Mutating a nanobody against a YbjN domain-containing protein

The target is a YbjN domain-containing protein from an Acidimicrobiia bacterium, possibly just one domain of it: MNSTQLADLARTWHADPDSGVVGIDLSREGWVGVRFEQTVRDFTTIWFTVGELTVAYEAYLSPPPRVNGEQVYELCLKRNASYWLAHIAIDRHGDLVIRGQFPVADADEDKFDDVLGVVYELVELTFRPVVRVGFERT

The starting nanobody is: QVQLQESGGGLVQPGGSLRLSCAASGSSISKYDNGWYRQAPGKQRELVAAITRFGPINYADSVKGRFTISRDNAKNTVYLQMNSLKPEDTAVYYCTAEYPIKKKEYWGQGTQVTVSS

Predicted structure:
């Protein structure tokens, strides 16, 4: 599967009236953005890129914690222990992100569905605790 | 798209055990969050146990340490092992499959559990 095929798949999700996919973003060359609804916040956008060896993906979680950084990072590390397909990381700007990758040879519709599902779940379980611990005054 | 069939309910004495099964057809259970709910007569339906698609488990406080949810993807079946049963566990038990990103929710028809001397 290549970037064009992934963009076509994303369009089918967006056209599905029973889907939680509410937008696609193809403005970033070489990337496919898929935006879906959440309950703990309004939306998440997953950015996919199909490389030579791997499909990589990333979704924004939060800015760096303003307080209790050690507690926030411990929570994230503990969350990661339960997942294999995606994990919470710190990007080069210090933001908390959810990212992962899998071999291009494994790319199919079910694998991309798994990625949407795991990013959805990680945001649902992690966003509010991160906000509460890292951004709210005690 | 997924059909759920509960089984394994029945009459059991206090302190006894039961294992509920929820057989799925039409789709792989591995794509869903799964749960068990129960409803006693005249009461609101309540969550008993849940296992997310990717593995994390949650229990109602009233059943922690006594009930265990599990999933067998090869048999396309979700289980609820109920130990140390009490009369207050008497209810109809429903299994569920949820596909939250597509806002889809499926329910079984329920199985009766009665805990009585």
């Amino acid at each position: 599967m290549n970037s064009t095929q992934l963009a076509d798949l994303a369009r089918t999700w967006h056209a599905d009236p029973d889907s939680g996919v509410v937008g696609i973003d193809l403005s970033r060359e070489g990337w496919v953005g898929v935006r879906f609804e959440q309950t703990v916040r309004d939306f998440t956008t997953i950015w996919f890129t199909v490389g030579e060896l791997t499909v990589a993906y990333e979704a924004y979680l939060s800015p760096p914690p303003r307080v209790n950084g050690e507690q926030v990072y411990e929570l994230c590390l503990k969350r990661n222990a339960s997942y294999w397909l995606a994990h919470i990381a710190i990007d080069r700007h210090g933001d908390l992100v959810i990212r992962g990758q899998f071999p291009v040879a494994d790319a199919d519709e079910d694998k991309f569905d798994d990625v949407l599902g795991v990013v959805y779940e990680l945001v649902e379980l992690t966003f509010r605790p991160v906000v509460r611990v890292g951004f709210e005054r005690t | 798209q997924v059909q759920l069939q509960e089984s394994g309910g029945g009459l059991v004495q206090p302190g006894g055990s039961l294992r509920l099964s929820c057989a799925a057809s039409g789709s792989s259970i591995s794509k869903y969050d799964n749960g068990w709910y129960r409803q006693a007569p005249g009461k609101q339906r309540e969550l008993v146990a849940a296992i997310t698609r990717f593995g994390p488990i949650n229990y109602a406080d009233s059943v922690k340490g006594r009930f265990t949810i599990s999933r067998d993807n090869a048999k396309n079946t979700v289980y609820l092992q109920m130990n140390s049963l009490k009369p207050e566990d008497t209810a109809v038990y429903y299994c569920t499959a949820e596909y939250p990103i597509k806002k889809k929710e499926y329910w079984g028809q329920g199985t009766q559990v009665t805990v009585s001397s």

Residues are numbered sequentially along each chain, not by an antibody scheme. Nothing here is measured in a lab: structures and outcomes alike are computed predictions.

The site centers on a helical stretch of the target, where acidic D110, D113, D114 and E121 lie among L116, G117, V118, Y120 and L125. Nearby are the target's Y83, its strand residues F36 and E37, and a loop from D16 to G20. The nanobody meets this surface with all three binding loops, CDR1, CDR2 and CDR3. Each candidate is made from, and compared with, the best design so far, called the parent.

The first candidate carries P100G in CDR3, and it ranks far lower. The parent's proline rests against target Y120, whereas the glycine variant cannot be placed reliably on the target. Glycine removes the ring and frees the backbone, so both packing and loop shape may suffer.

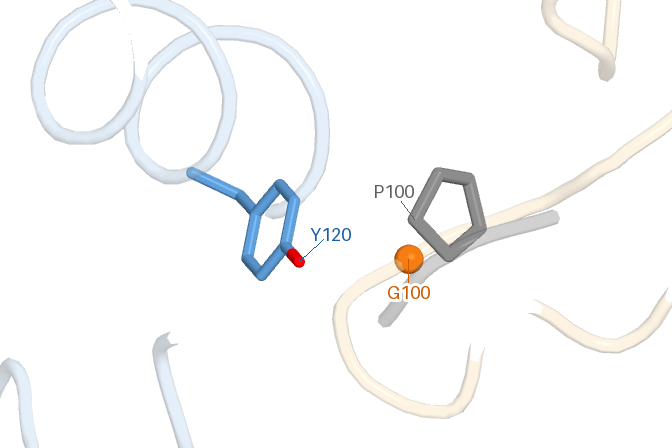
P100G laid onto the parent's pose near target Y120, with the old side chain in gray, the new in orange and target residues in blue. In every panel, a dashed line is a polar contact in that particular model; only those that persist from model to model count as bonds in the text.

With F54A in CDR2, predicted affinity falls sharply. The phenylalanine lies across target Y83, D114, G117, V118 and E121, and with alanine no dependable binding mode emerges. A glycine such as target G117 leaves room on a helix surface, which a ring can fill and a methyl group probably cannot.

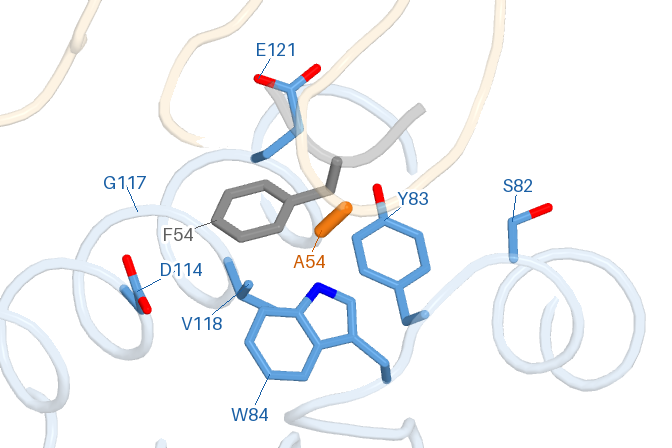
F54A with target Y83, D114, G117, V118 and E121.

F54K, at the same position, is computed to be strongly unfavorable. Lysine could in principle pair with target D114 or E121, yet the complex becomes uncertain. Opposite charge apparently cannot replace the ring's broad packing surface.

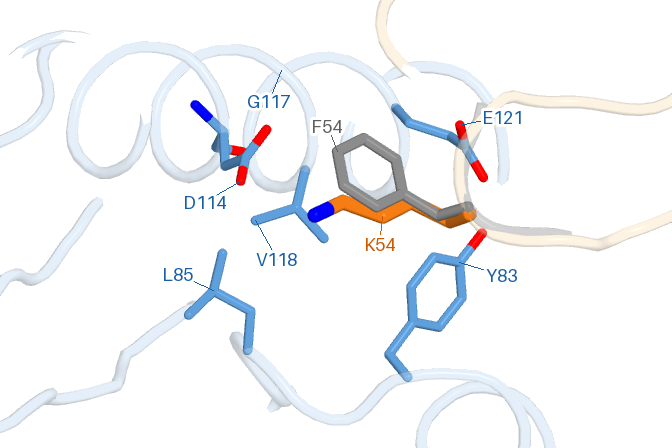
F54K laid onto the parent's pose, with target Y83, D114, V118 and E121.

R53Y, one residue earlier in CDR2, is expected to hurt greatly. Arginine forms salt bridges with target D113 and D114, while the tyrosine candidate has no well-defined position on the target. A neutral ring cannot make those charge pairs, which is the likely cost.

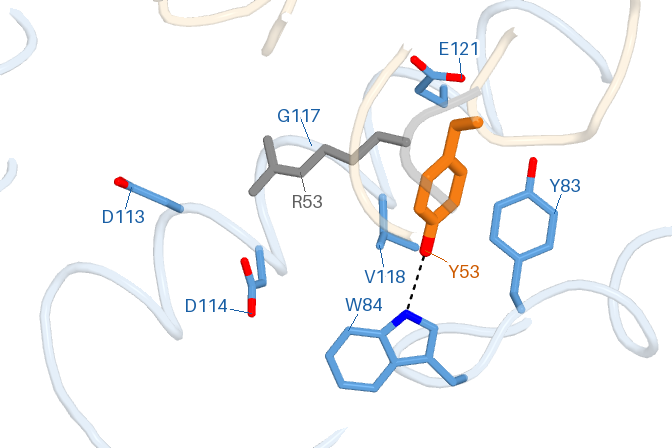
R53Y with target Y83, D113 and D114.

The CDR3 mutation I101F ranks lower. Isoleucine packs against target F36, L116 and Y120, and its backbone hydrogen-bonds to that of target G20. Phenylalanine keeps most of this but exchanges target F36 for V21 and G117, and binder F54 loses contact with target D114. The larger ring seems to fit only with some rearrangement.

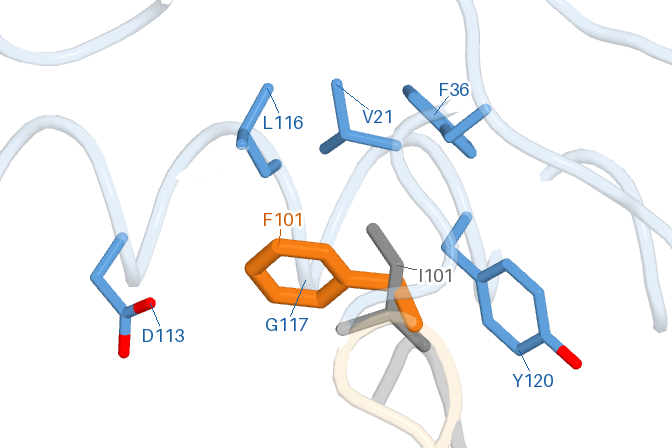
I101F with target V21, F36, L116, G117 and Y120.

Back in CDR2, F54R is expected to reduce affinity greatly. No credible arrangement replaces the phenylalanine's contacts with the target helix and Y83. Arginine has a flat end group, but it is charged and sits on a flexible chain, so it is probably a poor substitute for a nonpolar ring.

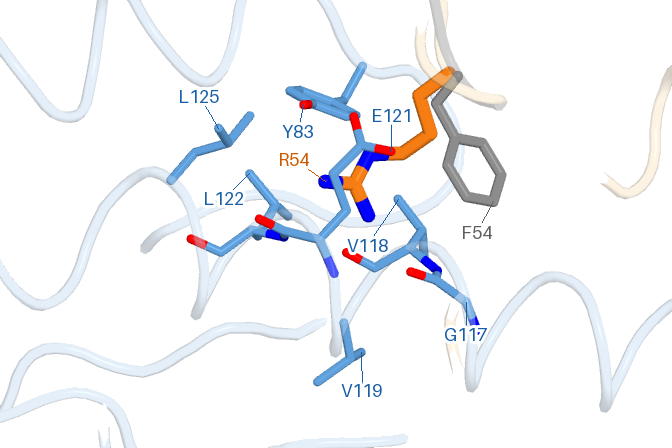
F54R laid onto the parent's pose, with target Y83, G117, V118 and E121.

P100L in CDR3 ranks far below the parent. Leucine could supply nonpolar surface where proline meets target Y120, but the candidate does not dock convincingly. Hydrophobicity alone appears insufficient here.

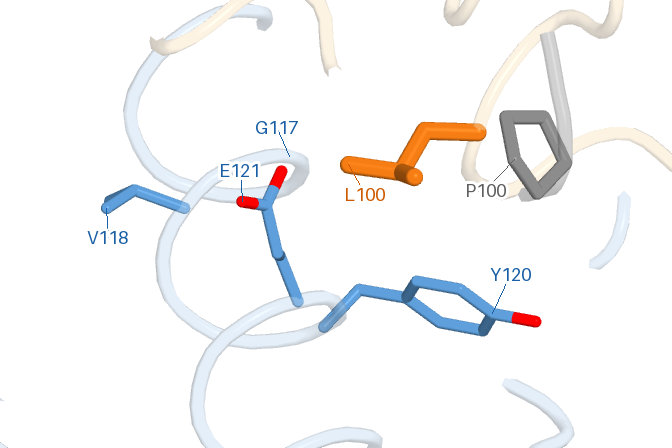
P100L with target G117, V118, Y120 and E121.

With E98L, near the start of CDR3, predicted affinity rises. Neither side chain touches the target consistently, so direct contacts do not explain the gain. Elsewhere, binder F54 acquires a backbone hydrogen bond to target E121. Removing a negative charge may suit this acidic site, or leucine may settle the loop. The E98L design becomes the parent.

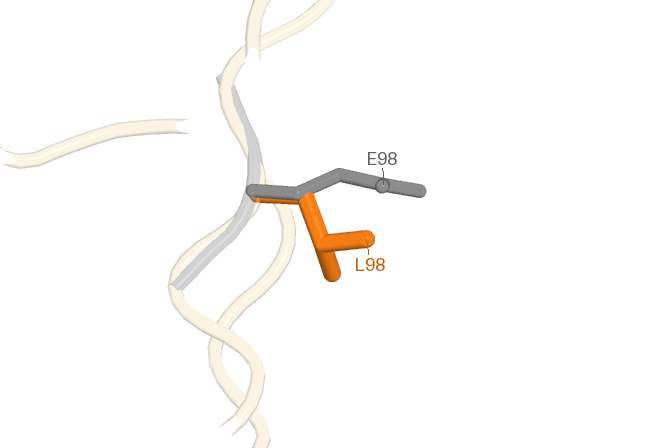
E98L, with no target residue close enough to be drawn.

Y99F, next door in CDR3, is computed to be very unfavorable. Tyrosine hydrogen-bonds to target D113, whereas phenylalanine, lacking the hydroxyl, only leans on it. Binder R53 also loses its salt bridge to that aspartate, and binder F54 loses its packing and hydrogen bond with target E121. New salt bridges from binder K102 to target E109 and D113, and packing of binder R53 against target D114, do not compensate. The hydroxyl may help hold both loops in register on the helix.

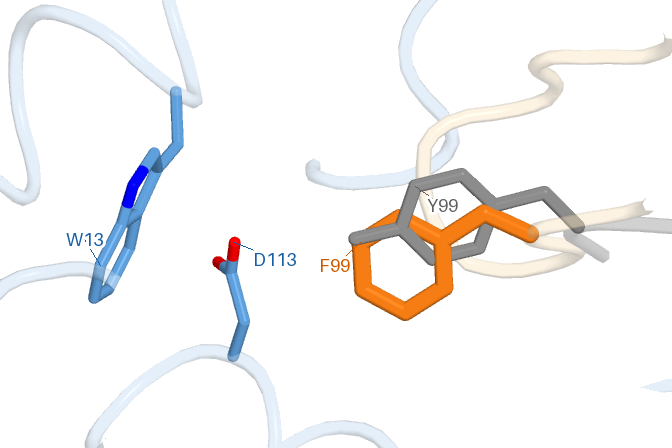
Y99F with target W13 and D113.

P100G, now combined with E98L, is expected to hurt severely. The proline ring that touches target Y120 is gone, and the binding geometry is again unresolved. Leucine at 98 does not make a glycine here tolerable.

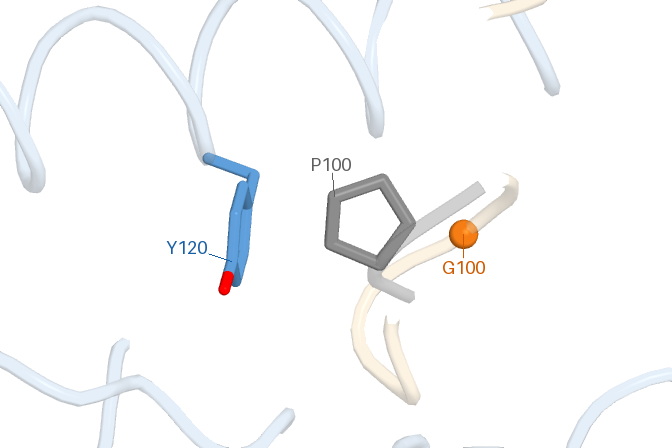
P100G laid onto the pose of the E98L parent, with target Y120.

For I101T, predicted affinity falls steeply. In this parent, isoleucine touches target W13, F36, L116 and Y120. Threonine keeps the backbone bond to target G20, but its packing is reduced to target Y120. Although branched like isoleucine, it is probably too small and polar for this hydrophobic patch.

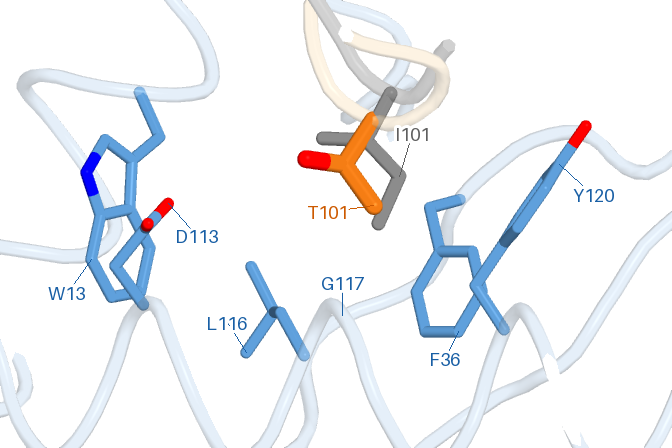
I101T with target W13, F36, L116 and Y120.

In CDR1, D33I ranks much lower. The aspartate lies close to target E121, a pairing of like charges that looks worth removing, yet isoleucine leaves no trustworthy model of the complex. The contacts do not explain this. Aspartate may support the nanobody's own loop structure, or isoleucine may simply fit badly.

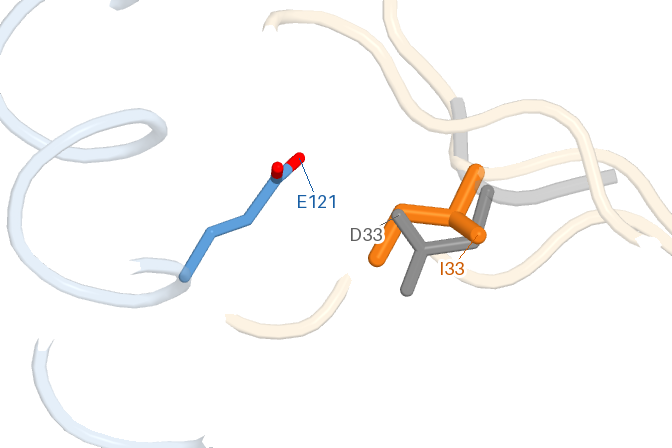
D33I with target E121.

P56Y in CDR2 is expected to enhance affinity. Proline touches target Y83 and L125 in the parent, while tyrosine keeps only the contact with L125, so no new partner accounts for the gain. The larger ring may cover that leucine better, or losing proline may relax the loop. The parent now carries E98L/P56Y.

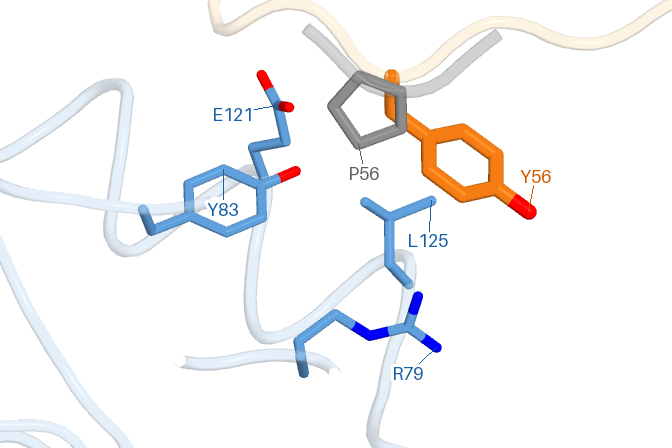
P56Y with target R79, Y83, E121 and L125.

On this parent, P100G is computed to be highly unfavorable. Proline still sits against target Y120, and with glycine the nanobody again finds no reliable placement. The same result in different parents suggests that the need lies in the CDR3 loop itself.

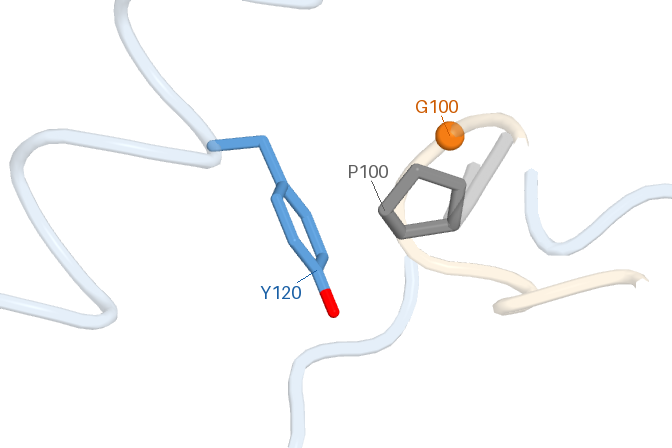
P100G laid onto the pose of the E98L/P56Y parent, with target Y120.

I101L is expected to help. In the current parent, isoleucine packs against target L116 and Y120. Leucine keeps both, along with the backbone bond to target G20, and also reaches target F36. Binder K102 gains contact with target W13, while binder K31 gains packing on target D113 and loses a salt bridge to target D114. Leucine matches isoleucine in size but branches farther from the backbone, which may suit the patch better. The parent becomes E98L/P56Y/I101L.

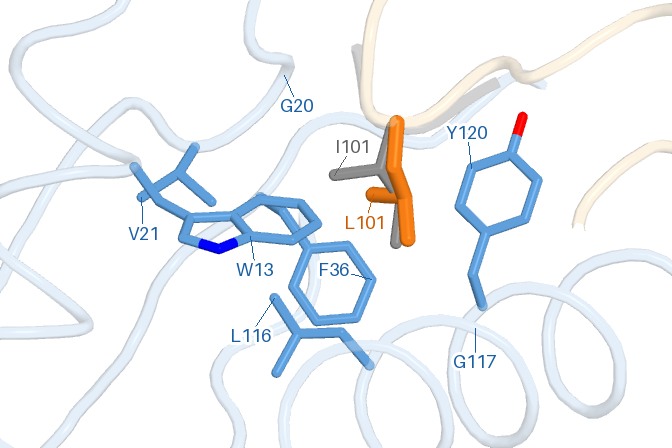
I101L with target W13, G20, F36, L116 and Y120.

With F54L, predicted affinity falls by a wide margin. The parent's phenylalanine spans target Y83 and the helix from D114 to E121, while the leucine candidate has no clear bound arrangement. Since alanine, lysine and arginine also fare badly, the position seems to need a flat aromatic ring, beyond mere hydrophobicity.

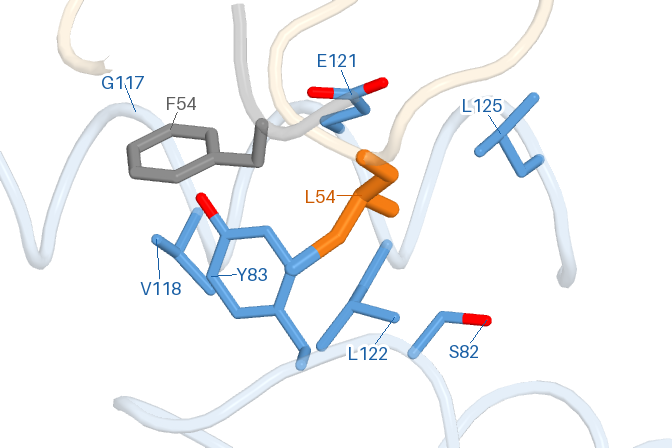
F54L with target Y83, G117, V118 and E121.

P100L on the same parent ranks far lower. This time leucine does lie against target Y120, as proline does, so the contacts do not account for the loss. Together with the glycine results, this suggests that proline matters for the backbone shape it imposes, perhaps positioning binder residues 99 and 101 on either side.

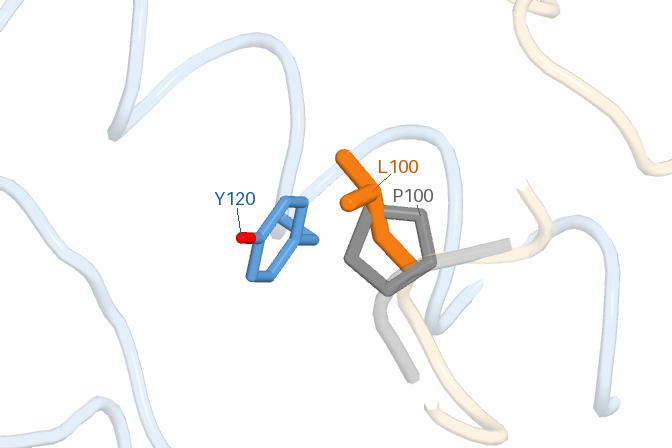
P100L in the E98L/P56Y/I101L parent, with target Y120.

The best design overall carries P56Y/E98L/I101L. It ranks far higher than the starting nanobody, and its interface is predicted with confidence. Its sequence is: QVQLQESGGGLVQPGGSLRLSCAASGSSISKYDNGWYRQAPGKQRELVAAITRFGYINYADSVKGRFTISRDNAKNTVYLQMNSLKPEDTAVYYCTALYPLKKKEYWGQGTQVTVSS

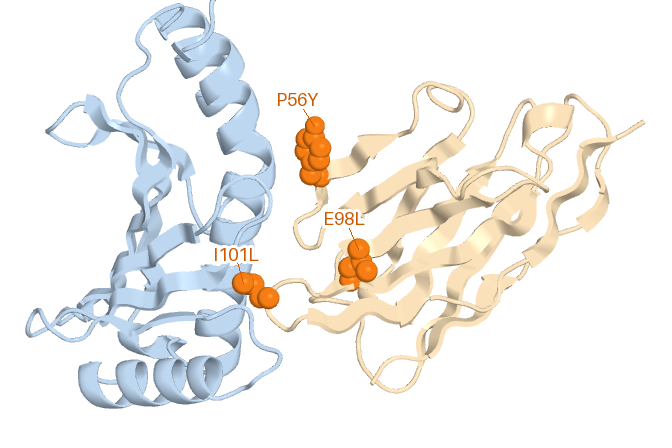
The final complex, with the target in pale blue, the nanobody in pale orange and the side chains changed by P56Y/E98L/I101L as orange spheres.

Against this target, the predictions favor a binder that combines closely fitted nonpolar side chains with polar partners for the acidic helix. They favor phenylalanine at binder position 54, over target G117 and V118, and proline at 100, against target Y120. At 101 they favor a medium-sized aliphatic side chain, preferably leucine, against target F36, L116 and Y120, with its backbone bonded to target G20. Arginine at 53 pairs with target D113 and D114, and tyrosine at 99 offers its hydroxyl to target D113. Tyrosine at 56 and leucine at 98 are also favored, for less certain reasons.

The predictions disfavor small, aliphatic or positively charged replacements at 54, glycine or leucine at 100, and a small polar residue or, less severely, an aromatic one at 101. They also argue against trading the charge at 53 for tyrosine, removing the hydroxyl at 99, and replacing binder D33 with isoleucine merely because it lies near another acid.